The target is a PRC-barrel domain containing protein from Euryarchaeota, or possibly one domain of it: MKTSDIIGKKVFDINANEVGKVSYIDFDLMDGVVNSIGISIGLMKKKIEIKPEDIKTVGDTIILNISKDEIL

The starting binder is a nanobody (VHH): QVQLVESGGGLVQPGGSLRLSCVASGFTSSVYTMNWFRQAPGKEREFVAGVFVFLDDTYYADSVKGRFTVSRDDAKNTVYLQMNSLKPEDTGVYYCKRHDYRRGESLWGQGTQVTVSS

The two are predicted to dock like this:
Amino acid sequence: MKTSDIIGKKVFDINANEVGKVSYIDFDLMDGVVNSIGISIGLMKKKIEIKPEDIKTVGDTIILNISKDEIL
Amino acid sequence: QVQLVESGGGLVQPGGSLRLSCVASGFTSSVYTMNWFRQAPGKEREFVAGVFVFLDDTYYADSVKGRFTVSRDDAKNTVYLQMNSLKPEDTGVYYCKRHDYRRGESLWGQGTQVTVSS
């Protein structure tokens, strides 16, 4: 299991619209908690953060519980 | 109904190995992390290693990298901590912690004692 397996996975919203790709994970070592997950949108410069609770499923892709409009 | 149970602790000489288990029961969420922490007498509890199950990824504290390995057996709802090349400074109570992102809640196990002494 590699620590980078999630980086680059495509992310889709609740309506199956593509949001972007996973770029980074913000992990708190003191509490052992993921604070947020960074998503790259479009042509590389725009990034947003989602919370772990916004994730519906993780497989070959990530599906969110929220719409793309709620993220932006 | 929900619980975490650690096992596998014991007394071992420096350079030895132990394998800890953390068995989870009563949980239904797939969005969680499972982490190992440890606490030596008179010290604060510290992160050792973890698996981000919802990300299929692992992470280690610098002090244990190369010596400790986290693995899991999803069929048994168990996370393991393989500890090799043990040192006296690894002595402490090892705790399993699960954080459930759906509920926003964390649960700790009871702990298992690891003692590294000649």
């Amino acid at each position: 299991m590699k620590t980078s397996d999630i980086i680059g996975k495509k992310v889709f919203d609740i309506n199956a619209n593509e949001v972007g790709k996973v770029s980074y994970i913000d992990f708190d070592l003191m509490d052992g908690v993921v604070n947020s997950i960074g998503i790259s949108i479009g042509l590389m410069k725009k990034k947003i953060e989602i919370k772990p609770e916004d994730i519906k499923t993780v497989g070959d892709t990530i599906i969110l519980n929220i719409s793309k409009d709620e993220i932006l | 109904q929900v619980q975490l149970v650690e096992s596998g602790g014991g007394l071992v000489q420096p350079g030895g190995s132990l394998r800890l288990s953390c068995v989870a029961s009563g949980f239904t969420s797939s969005v969680y992390t499972m982490n190992w922490f440890r606490q030596a007498p008179g010290k604060e509890r510290e992160f050792v290693a973890g698996v981000f199950v919802f990300l299929d990824d692992t992470y280690y504290a610098d002090s244990v990298k190369g010596r400790f390995t986290v693995s899991r057996d999803d069929a048994k709802n168990t996370v393991y901590l393989q500890m090799n090349s043990l040192k006296p400074e690894d002595t402490g109570v090892y705790y399993c912690k699960r954080h459930d992102y759906r509920r926003g809640e964390s649960l700790w196990g009871q702990g298992t004692q690891v003692t590294v002494s000649s």

Residues are numbered sequentially along each chain, not by an antibody scheme. The site on the target is largely hydrophobic. It includes strand residues I25, F27, G32, V33, V34 and V58, helical residues T3, I6, P52 and E53, and loop residues L29, D31 and I55. None of these binders has been made or tested, and all structures and binding effects are predictions. Each round mutates the template, the best design up to that point.

## Round 1: Y59G, Y101Q, R102Y

Binder Y59 (CDR2) rests on target F27 and L29. In CDR3, Y101 covers target V33, V34 and P52 and hydrogen-bonds to the V34 backbone, while R102 bonds to the backbone of target E53 and I55. The variant's predicted hold is looser than the template's. No reliable pose emerges, and the mutations' effects cannot be separated.

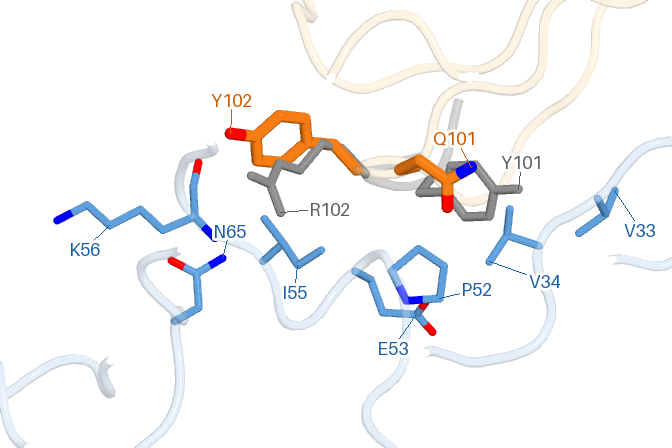
Y101Q and R102Y laid onto the template's pose near target V34, P52 and E53, with old side chains gray, new ones orange and target residues blue. Throughout, dashed lines are the polar contacts of just the one model drawn; the text follows the consensus of the predictions, so the two can differ.

## Round 2: F54Y

Binder F54 (CDR2) contacts target V34, P52 and I55. Adding a hydroxyl leaves predicted binding about unchanged, and the template stays. Y54 keeps target I55 but trades V34 and P52 for T57 and V58. Gains and losses elsewhere may also cancel.

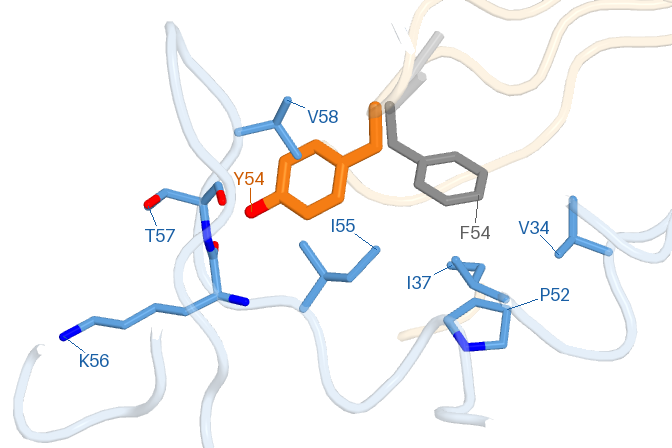
F54Y with target V34, P52, I55, T57 and V58.

## Round 3: N35T, K97H, H99L

Binder N35 (CDR1) and K97 (CDR3) hydrogen-bond to the backbone of target G32 and D31, respectively, and H99 (CDR3) touches target V33. Binding is predicted to weaken. The pose is uncertain, and with the neighbors of one short target segment changed together, no single cause can be assigned.

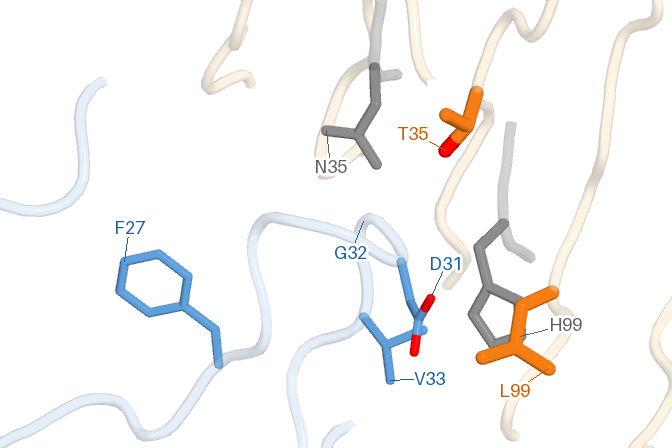
N35T and H99L with target D31, G32 and V33.

## Round 4: L55Y, T58I, R102S

In CDR2, binder L55 lies against target I6 and I25, and T58 grazes target T3. R102 supplies the backbone bonds to target E53 and I55. The modelled association is weaker than the template's, with no dependable pose. Tyrosine may crowd the aliphatic patch, or serine may be too short to replace arginine.

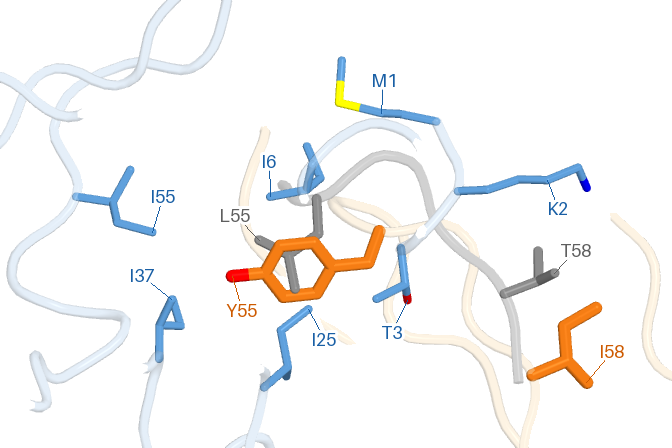
L55Y and T58I with target T3, I6 and I25.

## Round 5: H99D

This mutation replaces the binder ring touching target V33 with a carboxylate. The prediction suggests poorer binding. Although the pose is unresolved, a negative charge plausibly fits badly beside a valine and near target D31.

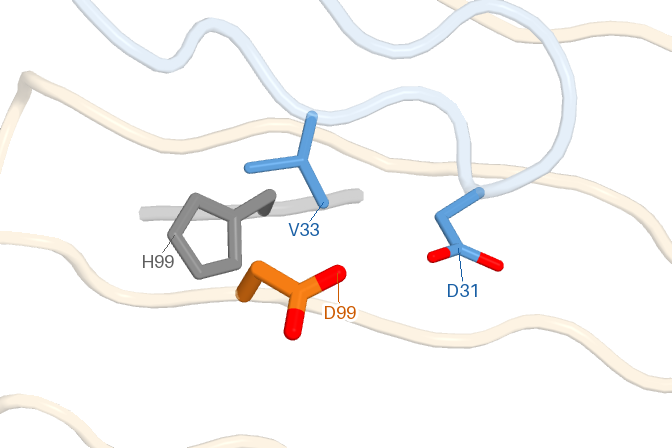
H99D with target D31 and V33.

## Round 6: Y59E

Binder Y59 presents its ring to target F27 and L29. The glutamate variant is expected to stick less well than the template. It cannot be placed with confidence, but an acid is probably a poor substitute for a ring against these hydrophobic residues.

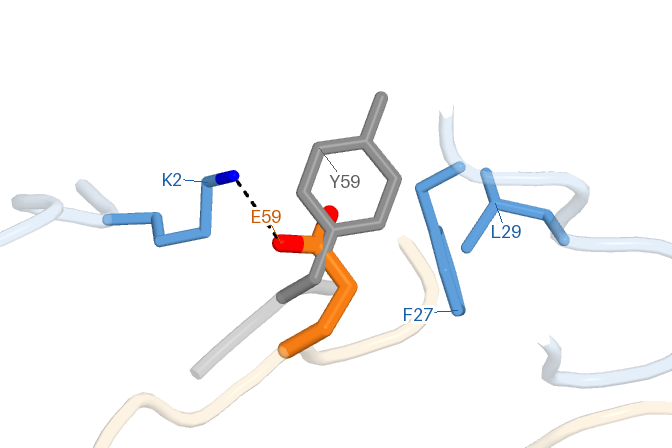
Y59E with target F27 and L29.

## Round 7: D57V, Y101M, R102Y

Binder D57 (CDR2) only brushes target K2, T3 and S4, whereas Y101 and R102 engage the surface around target V34, P52 and E53. The computed hold is looser, and the pose is again uncertain. Losing the CDR3 contacts is a possible cause, though nothing isolates it.

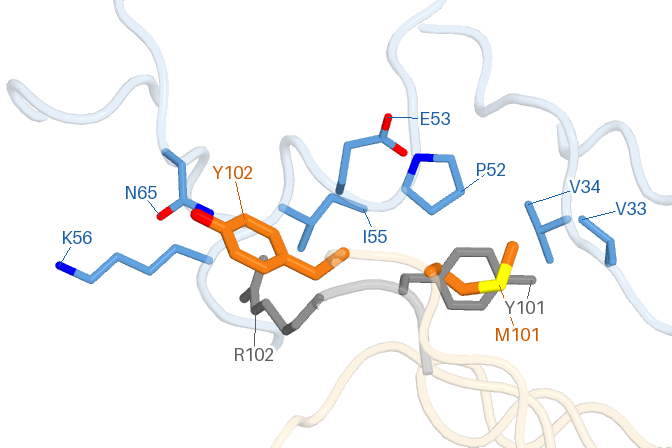
Y101M and R102Y with target V34, P52, E53 and I55.

## Round 8: N35Y

Binder N35 sits against target G32 and bonds to its backbone. N35Y weakens predicted binding and yields no trustworthy pose. Glycine allows a close approach to the main chain, which a small amide can probably exploit better than a bulky ring.

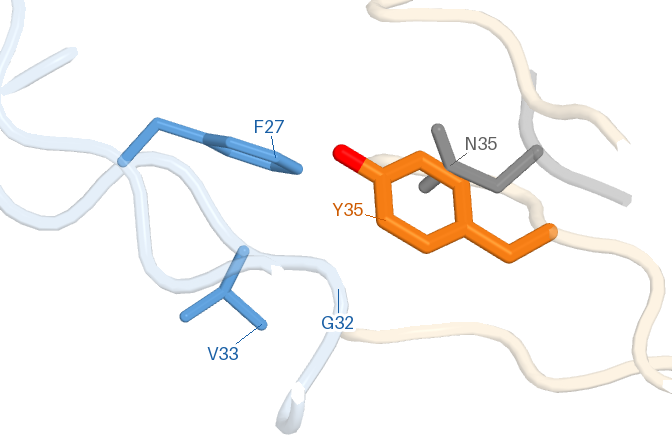
N35Y with target F27, G32 and V33.

## Round 9: F52S, T58I, Y101N

Binder F52 (CDR2) contacts target F27, T58 skims target T3, and Y101 spans target V33, V34 and P52. The predicted interaction is weaker, so the starting design remains the template. The pose is unresolved, but exchanging aromatic rings for small polar groups probably sacrifices hydrophobic contact.

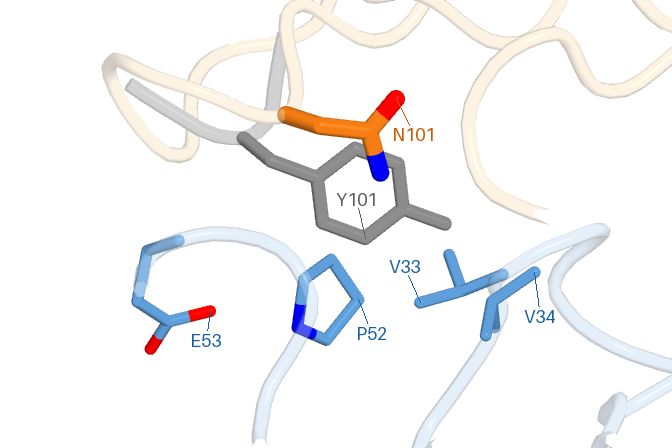
Y101N laid onto the template's pose near target V33, V34 and P52.

## Round 10: K97H

Binder K97 hydrogen-bonds to the backbone of target D31. With histidine here, the modelled association is far stronger, and the variant becomes the template.

H97 keeps that bond and also lies against target G32, so a compact ring may suit this segment better than a flexible lysine. The pose shifts: binder V31, F37 and F52 gain target I55, M30 and I6, respectively, while some contacts lapse, including the bond from R102 to target E53. Round 3 also contained K97H, which points to N35T, H99L or their combination with it as the liability there.

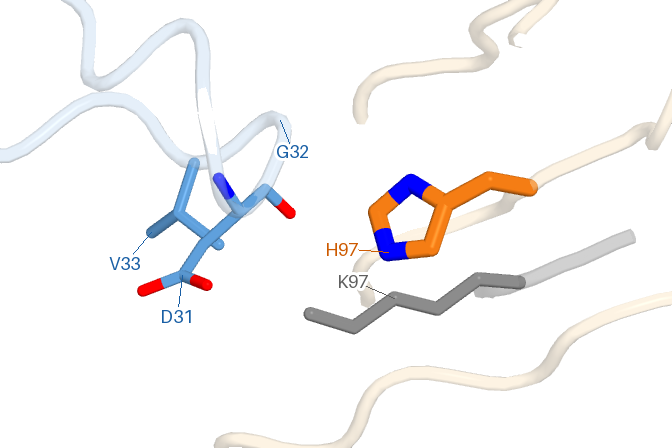
K97H with target D31, G32 and V33.

## Round 11: F54I

In the shifted pose, binder F54 contacts target V34, I37, I55 and V58. The prediction for isoleucine indicates better binding, and F54I is carried forward.

I54 retains only target I55 and V58. The pose moves again, bringing binder N35 against target G32, F37 against target D31 and F52 against target I37, while V31 and F52 give up other contacts. The smaller, branched side chain may let the surfaces settle better, since its own contacts do not explain the gain.

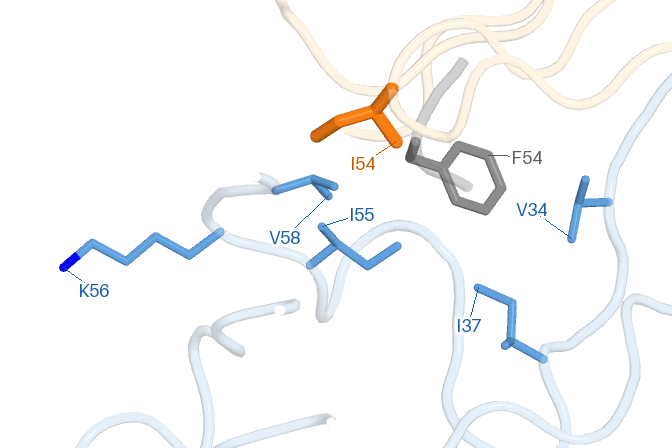
F54I with target V34, I37, I55 and V58.

## Round 12: T33Q, L55M, D57L

Binder T33 (CDR1) bonds to the backbone of target G32. L55 touches target I6, I55, V58 and I62, and D57 lies against target T3 and I25. The variant is predicted to stick better and becomes the template.

Q33 contacts target G32 without the hydrogen bond, M55 keeps only target I6, and L57 spreads across target K2, T3, I6 and I25. Replacing an acid with leucine beside these isoleucines is a plausible benefit, but the credit belongs to the set.

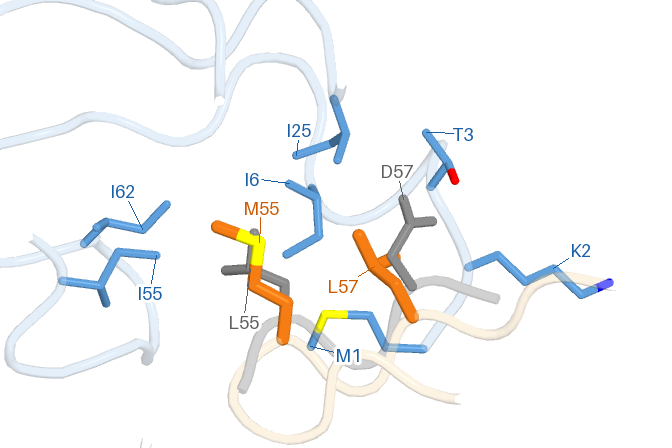
L55M and D57L with target K2, T3, I6 and I25.

## Round 13: D56S

Binder D56 (CDR2) hydrogen-bonds to the backbone of target M1. With serine, the predicted hold is neither firmer nor looser, and D56 is retained. S56 touches target M1 without that bond, suggesting that the bond contributes little.

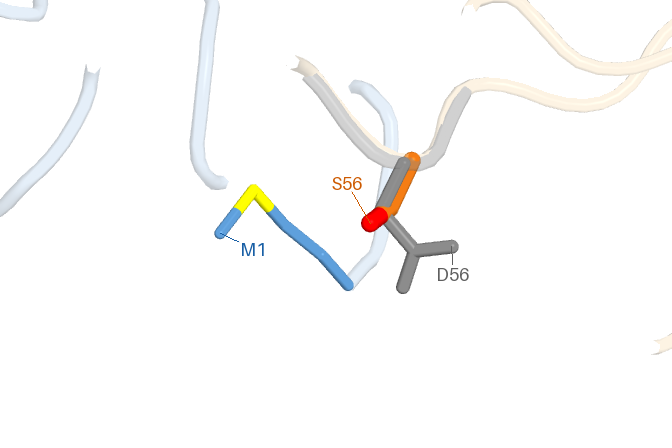
D56S with target M1.

## Round 14: F52P, Y59A, Y101N

Binder F52 now contacts target V34, P52 and I55, and Y59 touches target F27. Y101 covers target V33, V34, P52 and E53. These mutations greatly weaken predicted binding and leave no credible pose. Removing the rings together probably strips away much of the hydrophobic interface, and proline may also distort CDR2.

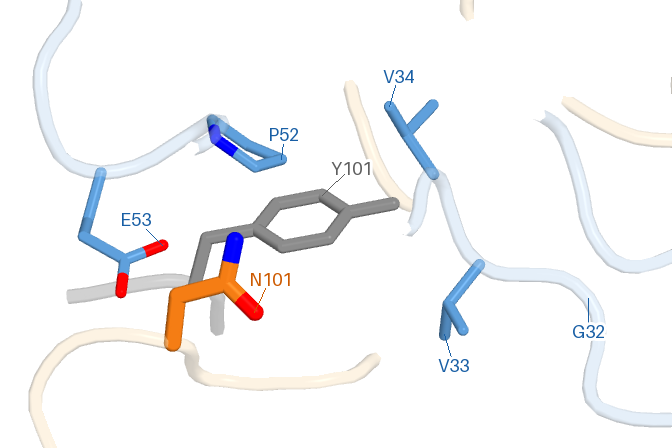
Y101N laid onto the template's pose near target V33, V34, P52 and E53.

## Round 15: Y101Q

Besides covering that surface, binder Y101 hydrogen-bonds to the backbone of target V34. Glutamine gives weaker computed binding and is not kept. Q101 preserves the bond and the contact with target P52 but loses target V33 and E53. The ring's broad coverage therefore seems to matter, consistent with the poorer predictions for the combinations containing Q101, M101 or N101.

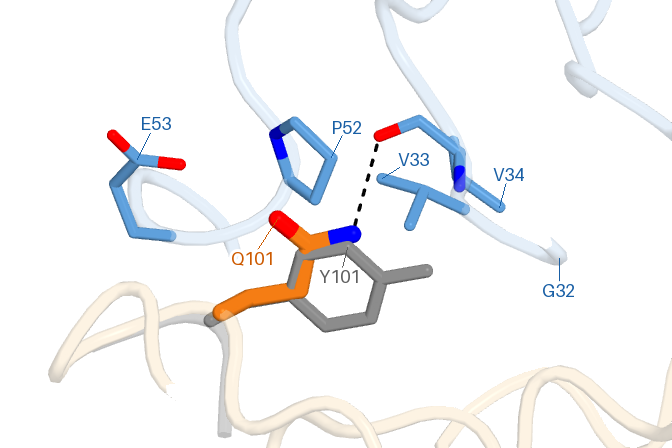
Y101Q with target V33, V34, P52 and E53.

## Round 16: Y59W

Binder Y59 rests on target F27. With tryptophan, the modelled association is about as strong as before, and the template stays. W59 also reaches target I25 and V34, to no evident benefit. Given the variants carrying glycine, glutamate or alanine here, an aromatic ring appears useful, but a larger one adds little.

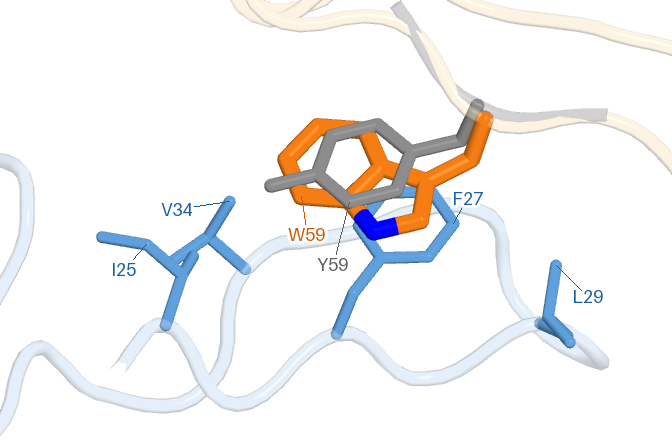
Y59W with target I25, F27 and V34.

## Round 17: R102K

Binder R102 lies against target E53 and bonds to the backbone of target I55. The prediction for lysine suggests essentially unchanged binding, so arginine remains. K102 still touches target E53 and bonds to its backbone instead. Either long, positive side chain seems able to serve beside this acidic residue.

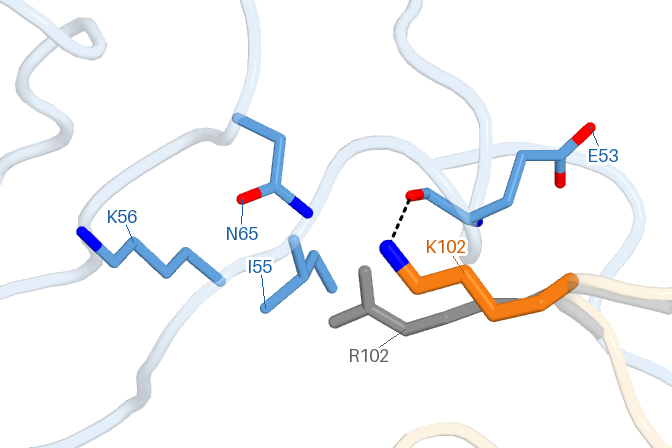
R102K with target E53 and I55.

## Round 18: Q33Y, I54M, Y101N

Binder Q33 touches target G32, I54 contacts target I55 and V58, and Y101 covers the patch around target V34 and P52. The variant is expected to stick far less well, and its pose is undetermined. Round 15 makes the loss of Y101 a likely contributor, and a tyrosine beside target G32 may add crowding.

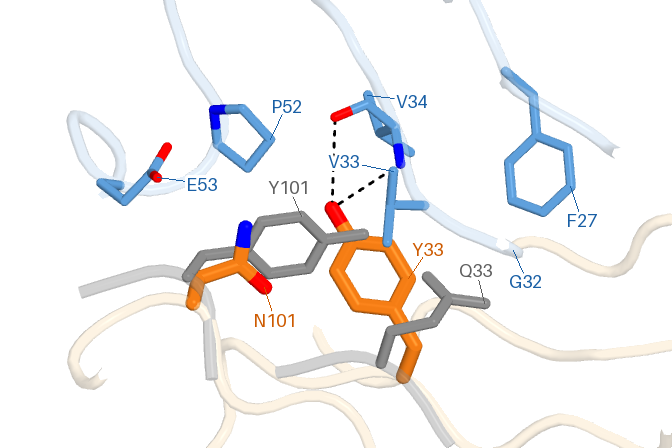
Y101N and Q33Y with target G32, V33, V34 and P52.

## Round 19: V31I, I54L, M55I

Binder V31 (CDR1) contacts target P52, I54 meets target I55 and V58, and M55 touches target I6. The predicted hold is far looser, and the template is kept.

I31 only grazes the target, and L54 loses target V58, which binder I55 picks up. Binder L57 loses target I6, while Y101 and R102 no longer lie against target E53. All the replacements are hydrophobic, so shape is the likely problem, though no single mutation can be blamed.

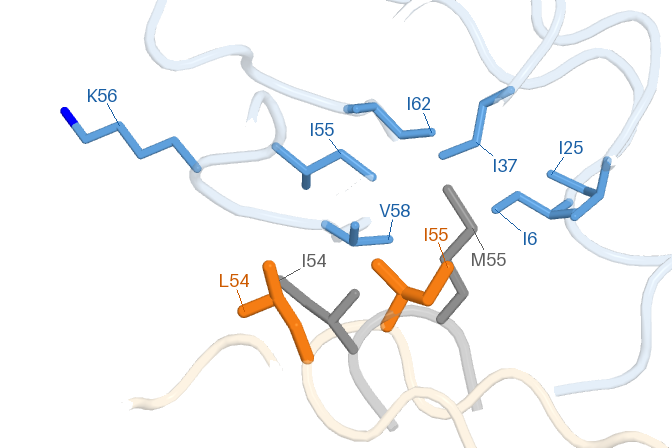
M55I and I54L with target I6, I55 and V58.

## Final design

The best design comes from round 12 and carries T33Q, F54I, L55M, D57L and K97H: QVQLVESGGGLVQPGGSLRLSCVASGFTSSVYQMNWFRQAPGKEREFVAGVFVIMDLTYYADSVKGRFTVSRDDAKNTVYLQMNSLKPEDTGVYYCHRHDYRRGESLWGQGTQVTVSS

It is predicted to bind far better than the starting nanobody, and its interface is modelled with confidence.

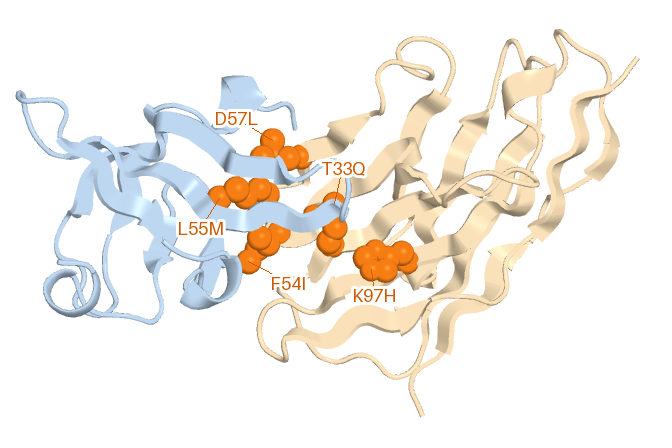
The final complex, with the target pale blue, the binder pale orange and side chains that differ from the start as orange spheres.

## What the target wants

Along target D31 to V33, the predictions favor compact polar side chains. Histidine at binder position 97 gives the largest predicted gain, and N35 and H99 are best retained.

On the neighboring hydrophobic surface, they favor aromatics: binder Y101 over target V33, V34 and P52, and tyrosine or tryptophan at 59 against target F27. Framework F47 and CDR2 F52 also cover this surface, although neither is varied alone. Binder position 102 accepts arginine or lysine beside target E53.

Near target I6, I25, I55 and V58, the predictions favor well-fitted aliphatic side chains: binder I54, together with M55 and L57, which are supported only as a set with Q33. Position 56 tolerates aspartate or serine.

They disfavor acids at binder positions 59 and 99, a bulky ring at 35 and loss of the ring at 101. Even conservative hydrophobic swaps can be costly in combination, and extra contacts alone do not ensure better predicted binding.